Client: An aspartate on a helix of my target, a response regulator from Micrococcaceae, faces two arginines of my minibinder.

Target: MRKTAVIIDDDLDVRGLIQGILVNAGLEVHAADSGAAGVEAVRRHGPDIIVLDFGLPDFNGVEAARRIRGFSSAPILMLTGHEDLADTPFAAGIHDLMAKPFSPRELRLRVEKLLSSDEQTGMQPD

Starting binder: SKKIRRKIRVDYDGERKVVEIEVDPDTGEVEVELVDGGSLEAYANRDPDNVSVYVDLGKGYVIPVTIDLNEDEDEDSEAKYRVRKI

The two are predicted to dock like this:
């Protein structure tokens, strides 16, 4: 059973790297280079996980996450620069934050953890 | 299909080293080795015309390398590549 990811990042190199990481992890991957394209990609593909950059050319990643939450409950891993960490509210339905620069190995592990947590129903088994 | 090879020169671990990248054009699988020994992690993705390779130098640095699947391999070619902080 192959999981699907959407990557939303306007940086060509970062977007391509993350796609390579997740394809190597066995995911089907779709990428978008703006907030609007990313929201549409999530709606279109219904991914199991979303990797979302804070810095997007049209609106920031928090706004993208807010729009996505209007129709999707998929976990969101947000990438953010250190200077933006204080401005990234966790309450927008973002499941995890990762600071740039990031480790490819750590990104894969966090994605795998979020996907594994989704399979465990009941976020509070209590 | 015939594998595609590239050599690049990098500053790695305080030394200038030569890295050899080998790509399987059919699968997009990548192997990256230091010429004087050792290996580096790398990640790749493919579109119809290219394989994009990202050589992991550690500490948040990568070398993006784009390999055109429509060009012939040139054994003596030295590609010019840049280091990116990600």
């Amino acid at each position: 059973m192959r999981k699907t990811a959407v990557i939303i990042d306007d940086d060509l190199d970062v977007r391509g790297l993350i796609q390579g990481i997740l394809v190597n992890a066995g995911l089907e991957v779709h990428a978008a280079d703006s907030g609007a394209a990313g929201v549409e990609a999530v709606r279109r593909h219904g991914p199991d996980i979303i990797v979302l950059d804070f810095g997007l050319p049209d609106f920031n990643g928090v706004e993208a996450a807010r729009r996505i939450r209007g129709f999707s409950s998929a976990p969101i891993l947000m990438l953010t620069g250190h200077e933006d960490l204080a401005d990234t509210p966790f309450a927008a339905g973002i499941h995890d934050l990762m600071a740039k620069p990031f480790s490819p190995r750590e990104l894969r592990l966090r994605v795998e953890k979020l996907l594994s947590s989704d399979e465990q129903t009941g976020m509070q088994p209590d | 299909s015939k594998k595609i090879r590239r050599k690049i020169r990098v500053d790695y671990d305080g030394e200038r080293k030569v890295v050899e990248i080998e790509v399987d054009p059919d699968t997009g699988e990548v192997e990256v080795e230091l010429v004087d020994g050792g290996s580096l992690e790398a990640y790749a993705n493919r579109d119809p015309d290219n394989v994009s390779v990202y050589v992991d130098l550690g500490k948040g640095y990568v070398i993006p390398v784009t390999i055109d699947l429509n060009e012939d391999e040139d054994e003596d070619s030295e590609a010019k590549y840049r280091v990116r902080k990600i």

Consultant: That is the target's D13, near its hydrophobic V14, L17 and F102. All structures and binding outcomes here are computed, not measured.

Client: What about the binder substitutions K3I, N45S and P64I? K3 has no lasting contact, N45 hydrogen-bonds to the target's G16 backbone and touches Q19, and P64 meets D13.

Consultant: Predicted affinity increases, making this the running best. S45 keeps both contacts and also nestles against G16, while I64 still meets D13. Small serine may fit well beside glycine, though no substitution is isolated.

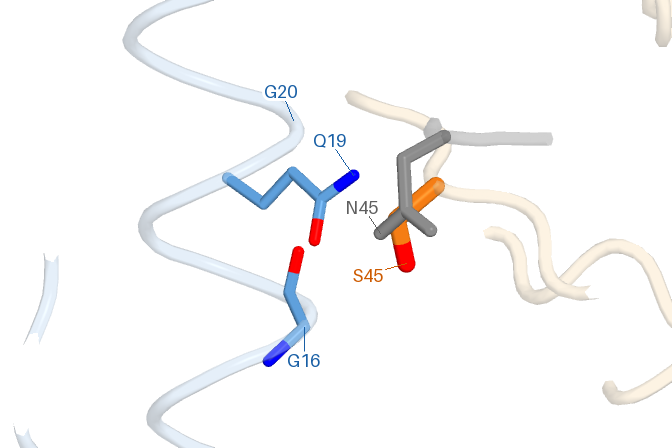
N45S beside G16, Q19 and G20, with the old side chain gray, the new orange and target residues blue. These views use one predicted model apiece and draw its polar contacts as dashes; the text goes by what most predictions agree on, which may be fewer bonds.

Client: And R46Q, Y54H, G60A and I86R? Y54 covers the target's D13, G16 and L17, and I86 its V14, L17 and F102. R46 grazes Q19, and G60 grazes P101 and F102.

Consultant: Predicted affinity decreases sharply, and no reliable complex emerges. Putting charge into the hydrophobic patch is one plausible cause.

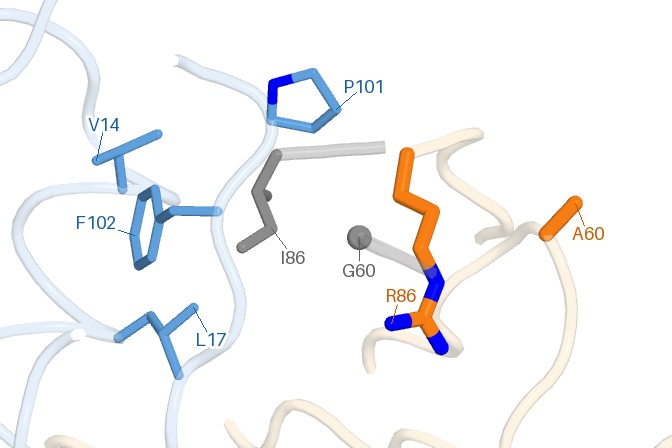
I86R and G60A overlaid on the earlier pose, near target V14, L17, P101 and F102.

Client: S45L, Y54N and R84Q? S45 bonds to target G16, Y54 covers L17, and R84 forms salt bridges with D11 and D13.

Consultant: These are expected to reduce affinity greatly, leaving the binding mode uncertain. Losing both a ring and a positive charge may explain it.

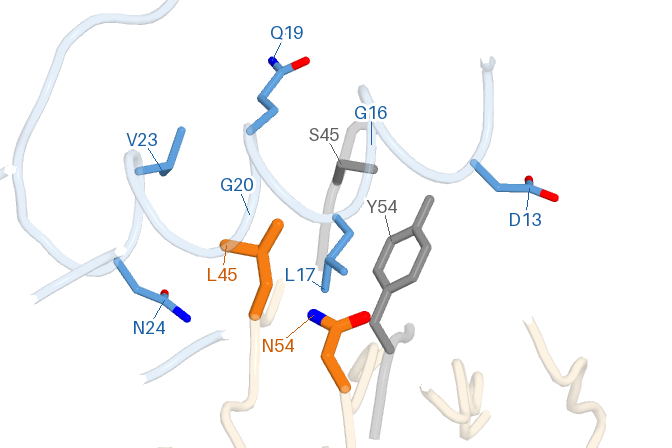
Y54N and S45L with target D13, G16, L17 and Q19.

Client: V19A, E41D, Y54F and K85Q? V19 lacks stable contact, E41 brushes target R105, Y54 covers D13, G16 and L17, and K85 touches P101.

Consultant: This design is expected to enhance affinity and becomes the running best. D41 forms a salt bridge with R105, while F54 and Q85 preserve their predecessors' contacts. The shorter acid may position its charge better, but credit is shared.

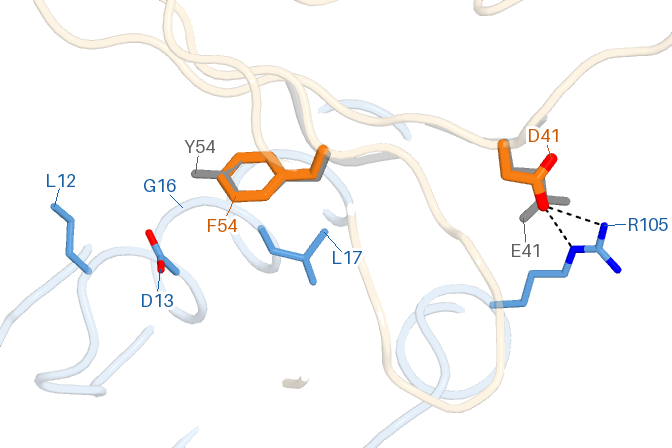
Y54F and E41D with target D13, G16, L17 and R105.

Client: D41Y, Y43R, R46I and R84K? D41 pairs with target R105, Y43 spans L17, G20, I21 and P104, and R84 bridges D11 and D13. R46 makes no regular contact.

Consultant: Predicted affinity decreases. K84 keeps both bridges, but Y41 merely rests against P104 and R105. R43 hydrogen-bonds to N24, yet leaves L17 and P104 and approaches the target's R108, suggesting charge repulsion.

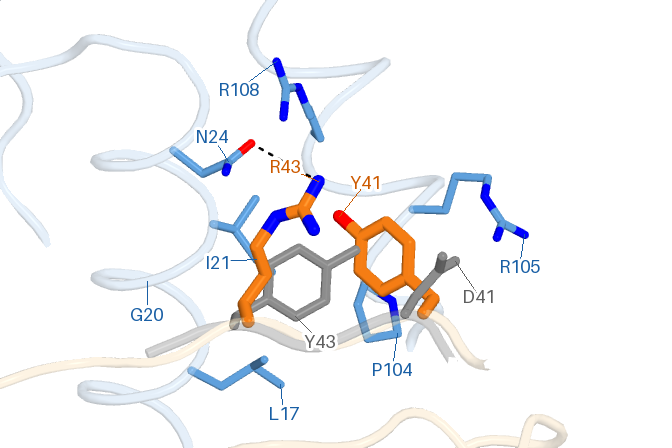
Y43R and D41Y with target L17, N24, P104, R105 and R108.

Client: A44L, S45I, F54K and Q85F? In order, the old residues skim target G20, bond to G16, cover L17 and touch P101.

Consultant: A large drop in affinity is predicted, with no dependable pose. Lysine probably replaces the flat ring poorly, and isoleucine cannot supply serine's hydroxyl.

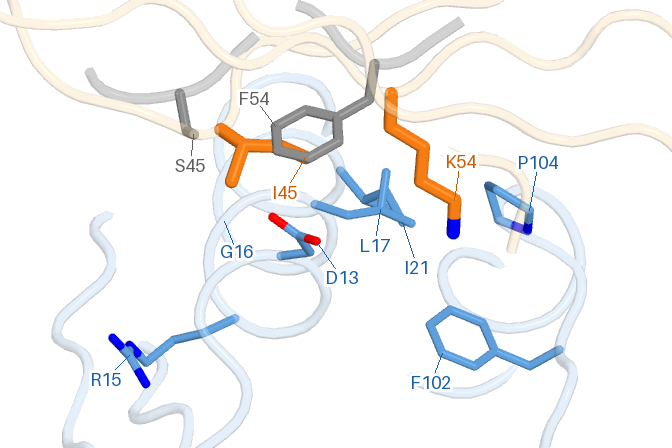
S45I and F54K overlaid on the earlier pose, near target D13, G16 and L17.

Client: T27E, Y43L and G60N? T27 brushes target V23, Y43 spans L17 to P104, and G60 grazes P101 and F102.

Consultant: Predicted affinity decreases steeply. N60 gains a hydrogen bond to the target's S103 backbone, but L43 misses L17 and P104, and the binder's D41 and D56 lose R105 and P104. Leucine may lack the necessary reach.

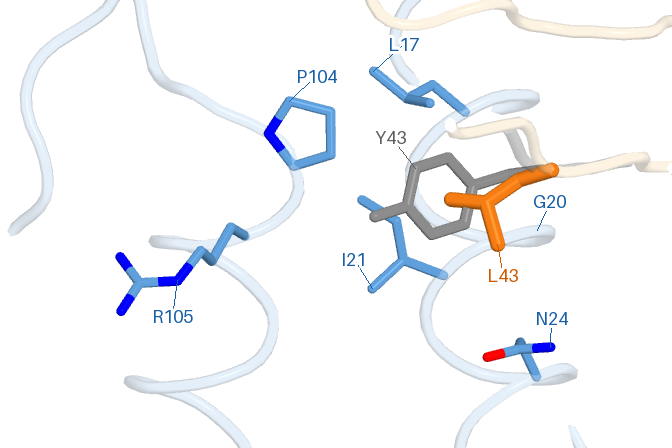
Y43L with target L17, G20, I21, N24 and P104.

Client: F54Y, Q85R and I86V? F54 covers target D13, G16 and L17, Q85 touches P101, and I86 sits against V14, L17 and F102.

Consultant: Predicted affinity is essentially unchanged, so the running best stays. Y54 loses D13, but R85 and V86 retain their partners. Valine seems large enough for that patch.

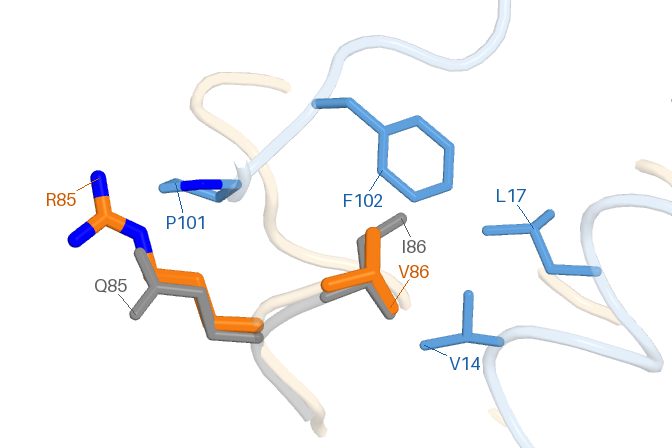
I86V and Q85R with target V14, L17, P101 and F102.

Client: A44S, R46K, I64G and R82E? A44 skims target G20, R46 has no regular partner, I64 touches D13, and R82 forms a salt bridge with it.

Consultant: Expect a large reduction in affinity. Neither G64 nor E82 engages D13, and the binder's D41 loses its bridge too. Placing an acid near an aspartate is probably unfavorable.

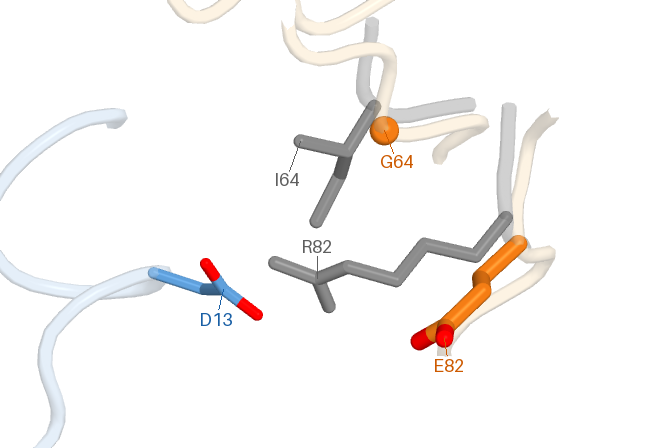
R82E and I64G with target D13.

Client: Y12F, V55I and I86V? Only I86 consistently touches the target, at V14, L17 and F102.

Consultant: Predicted affinity holds about level. V86 keeps all three partners, and the other conservative substitutions stay off the interface.

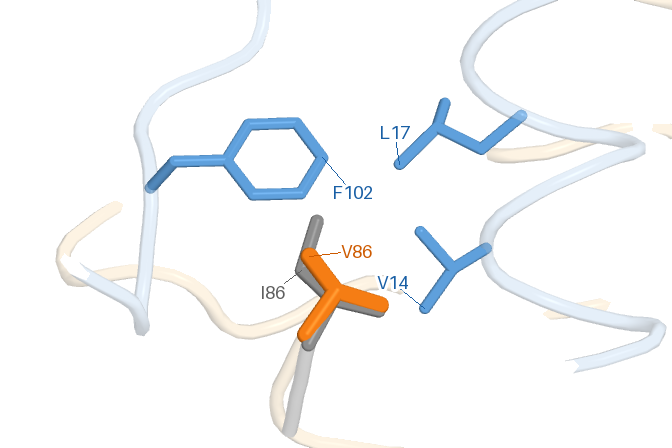
I86V beside target V14, L17 and F102.

Client: D11L, D47L and I86V? Neither binder aspartate has a lasting contact, while I86 occupies the hydrophobic patch.

Consultant: No appreciable change in affinity is predicted. Valine again covers the patch, and neither leucine gains a partner, so the running best stands.

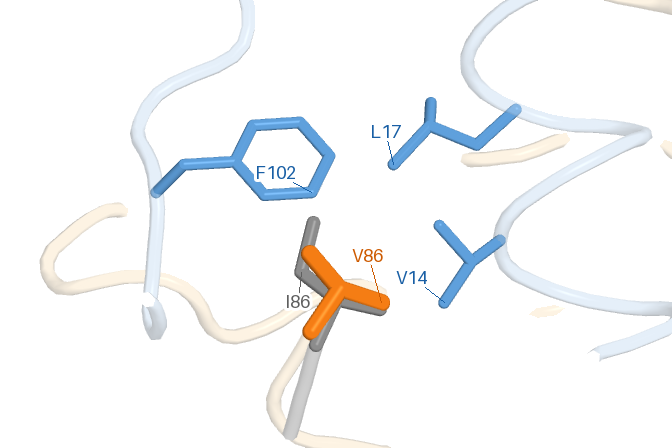
I86V against target V14, L17 and F102.

Client: A44L, V62I and Q85E? A44 and V62 only graze target G20 and L17, respectively, and Q85 touches P101.

Consultant: They are expected to reduce affinity. I62 now presses on L17 and E85 keeps P101, but the binder's S45 loses its hydrogen bond to G16. Added bulk at neighboring position 44 might disturb it.

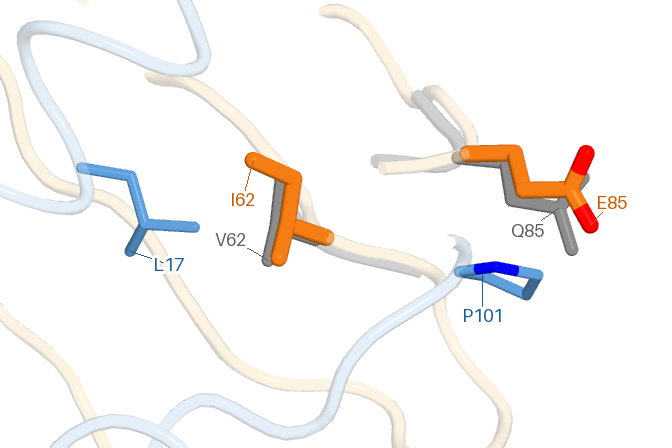
Q85E and V62I with target L17 and P101.

Client: I8V, F54Y, V55L and I86V? I8 and V55 lie off the interface, F54 covers target D13, G16 and L17, and I86 meets V14, L17 and F102.

Consultant: Predicted affinity decreases. Y54 loses D13 and V86 keeps its partners, but both happen in an earlier neutral design too, so contacts leave this unexplained.

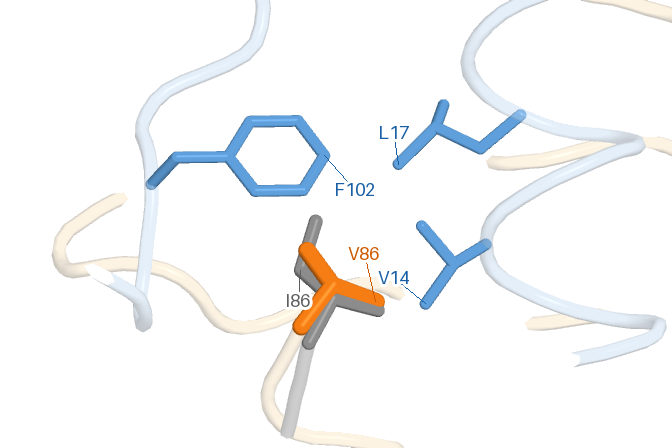
I86V with target V14, L17 and F102.

Client: Y43L, R82V, R84A and Q85M? Y43 spans target L17 to P104, both arginines pair with D13, R84 also with D11, and Q85 touches P101.

Consultant: Affinity is predicted to fall greatly, and the binder finds no convincing placement. Removing both charges facing the aspartates likely contributes.

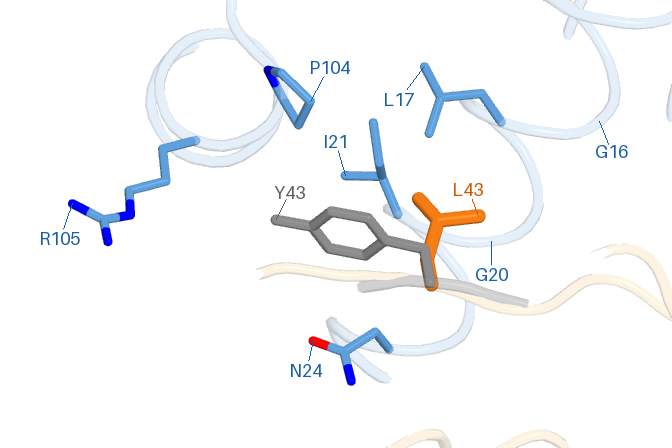
Y43L overlaid on the earlier pose, near target L17, G20, I21 and P104.

Client: G60I, R82N, R84K and I86A? G60 grazes target P101 and F102, the arginines hold the aspartates, and I86 meets V14, L17 and F102.

Consultant: Predicted affinity decreases substantially. I60 rests on P101 and F102, and K84 keeps its bridges, but N82 loses D13 and A86 reaches only F102. Alanine is probably too small, though other contacts also slip.

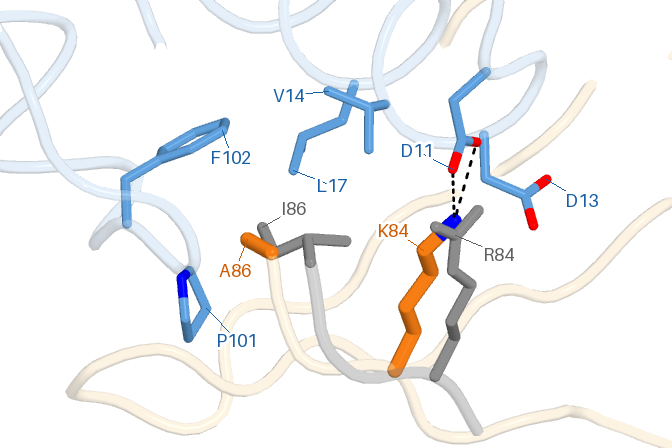
I86A and R84K with target D11, D13, V14, L17 and F102.

Client: Y43F, S45Q and F54L? Both rings lie against target L17, and S45 bonds to G16.

Consultant: This is expected to reduce affinity severely, with no trustworthy pose. Losing the ring at 54 or crowding G16 could be responsible, so phenylalanine at 43 cannot be judged alone.

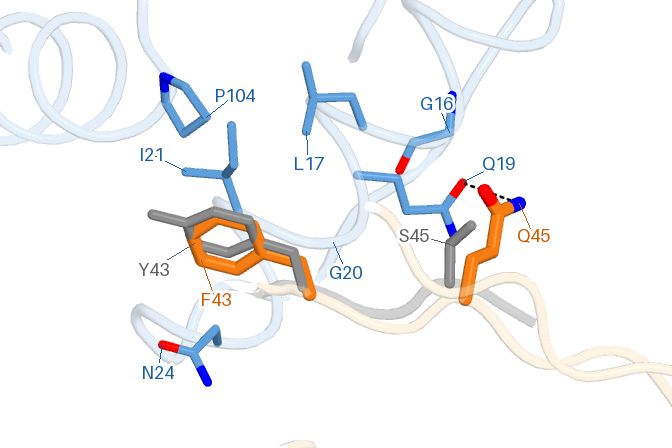
Y43F and S45Q with target G16, L17, Q19, G20 and I21.

Client: D41Y, F54T, G60S and R82S? D41 pairs with target R105, R82 with D13, F54 covers L17, and G60 grazes P101 and F102.

Consultant: Predicted affinity drops heavily, and the arrangement is unresolved. Giving up two salt bridges and a ring probably removes too much support.

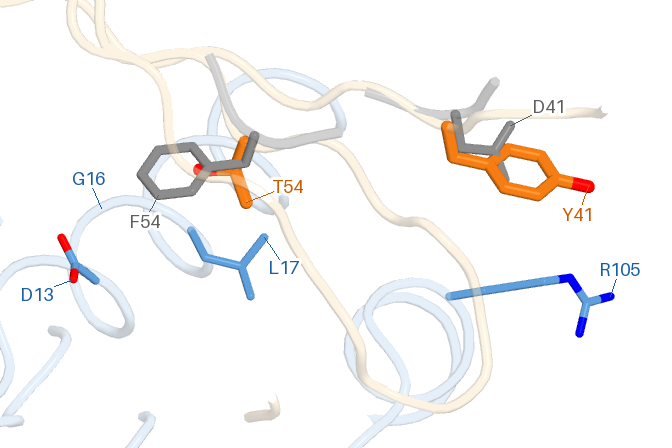
F54T and D41Y with target D13, G16, L17 and R105.

Client: D41I, S45M, R84P and I86W? The old residues engage target R105, G16, the two aspartates and the hydrophobic patch, respectively.

Consultant: Predicted affinity decreases markedly, and the binder sits differently. M45 moves to P104 and R108, P84 to G20 and V23, and I41 and W86 lack stable partners. Lost bridges and a proline within a strand may undo the original fit.

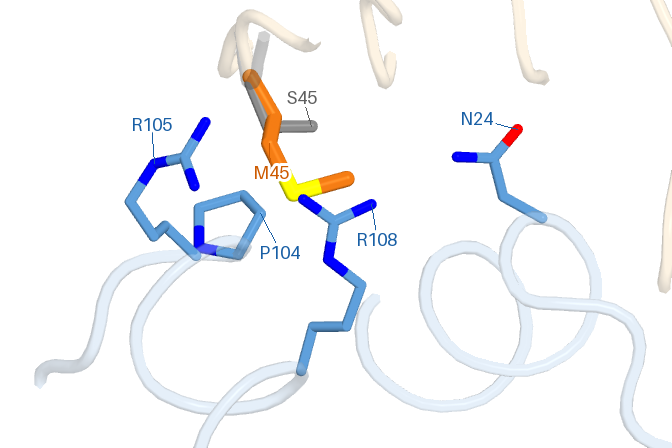
S45M near target P104 and R108, with the old binder overlaid on the new pose.

Client: Which design is best overall?

Consultant: The one carrying K3I, V19A, E41D, N45S, Y54F, P64I and K85Q. Its modelled interface is confident, and its predicted affinity is far above the start.

Final binder: SKIIRRKIRVDYDGERKVAEIEVDPDTGEVEVELVDGGSLDAYASRDPDNVSVFVDLGKGYVIIVTIDLNEDEDEDSEAKYRVRQI

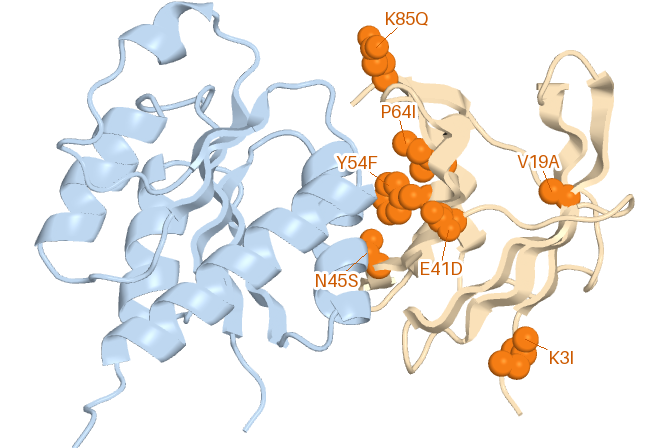
The final complex, with target pale blue, binder pale orange and changed side chains as orange spheres.

Client: What does this target want from a binder?

Consultant: The predictions favor positive side chains at binder positions 82 and 84 facing target D13 and D11, and aspartate at 41 facing R105. They favor tyrosine at 43 across L17, G20, I21 and P104, phenylalanine or tyrosine at 54 over G16 and L17, and small serine at 45. Isoleucine or valine at 86 suits V14, L17 and F102, while the binder's D56, I64 and Q85 add support at P104, D13 and P101.

Since substitutions come in groups, individual effects remain inferences. Still, the predictions argue against removing the salt bridges or either ring, enlarging 45, or putting a charged, tiny or very bulky side chain at 86.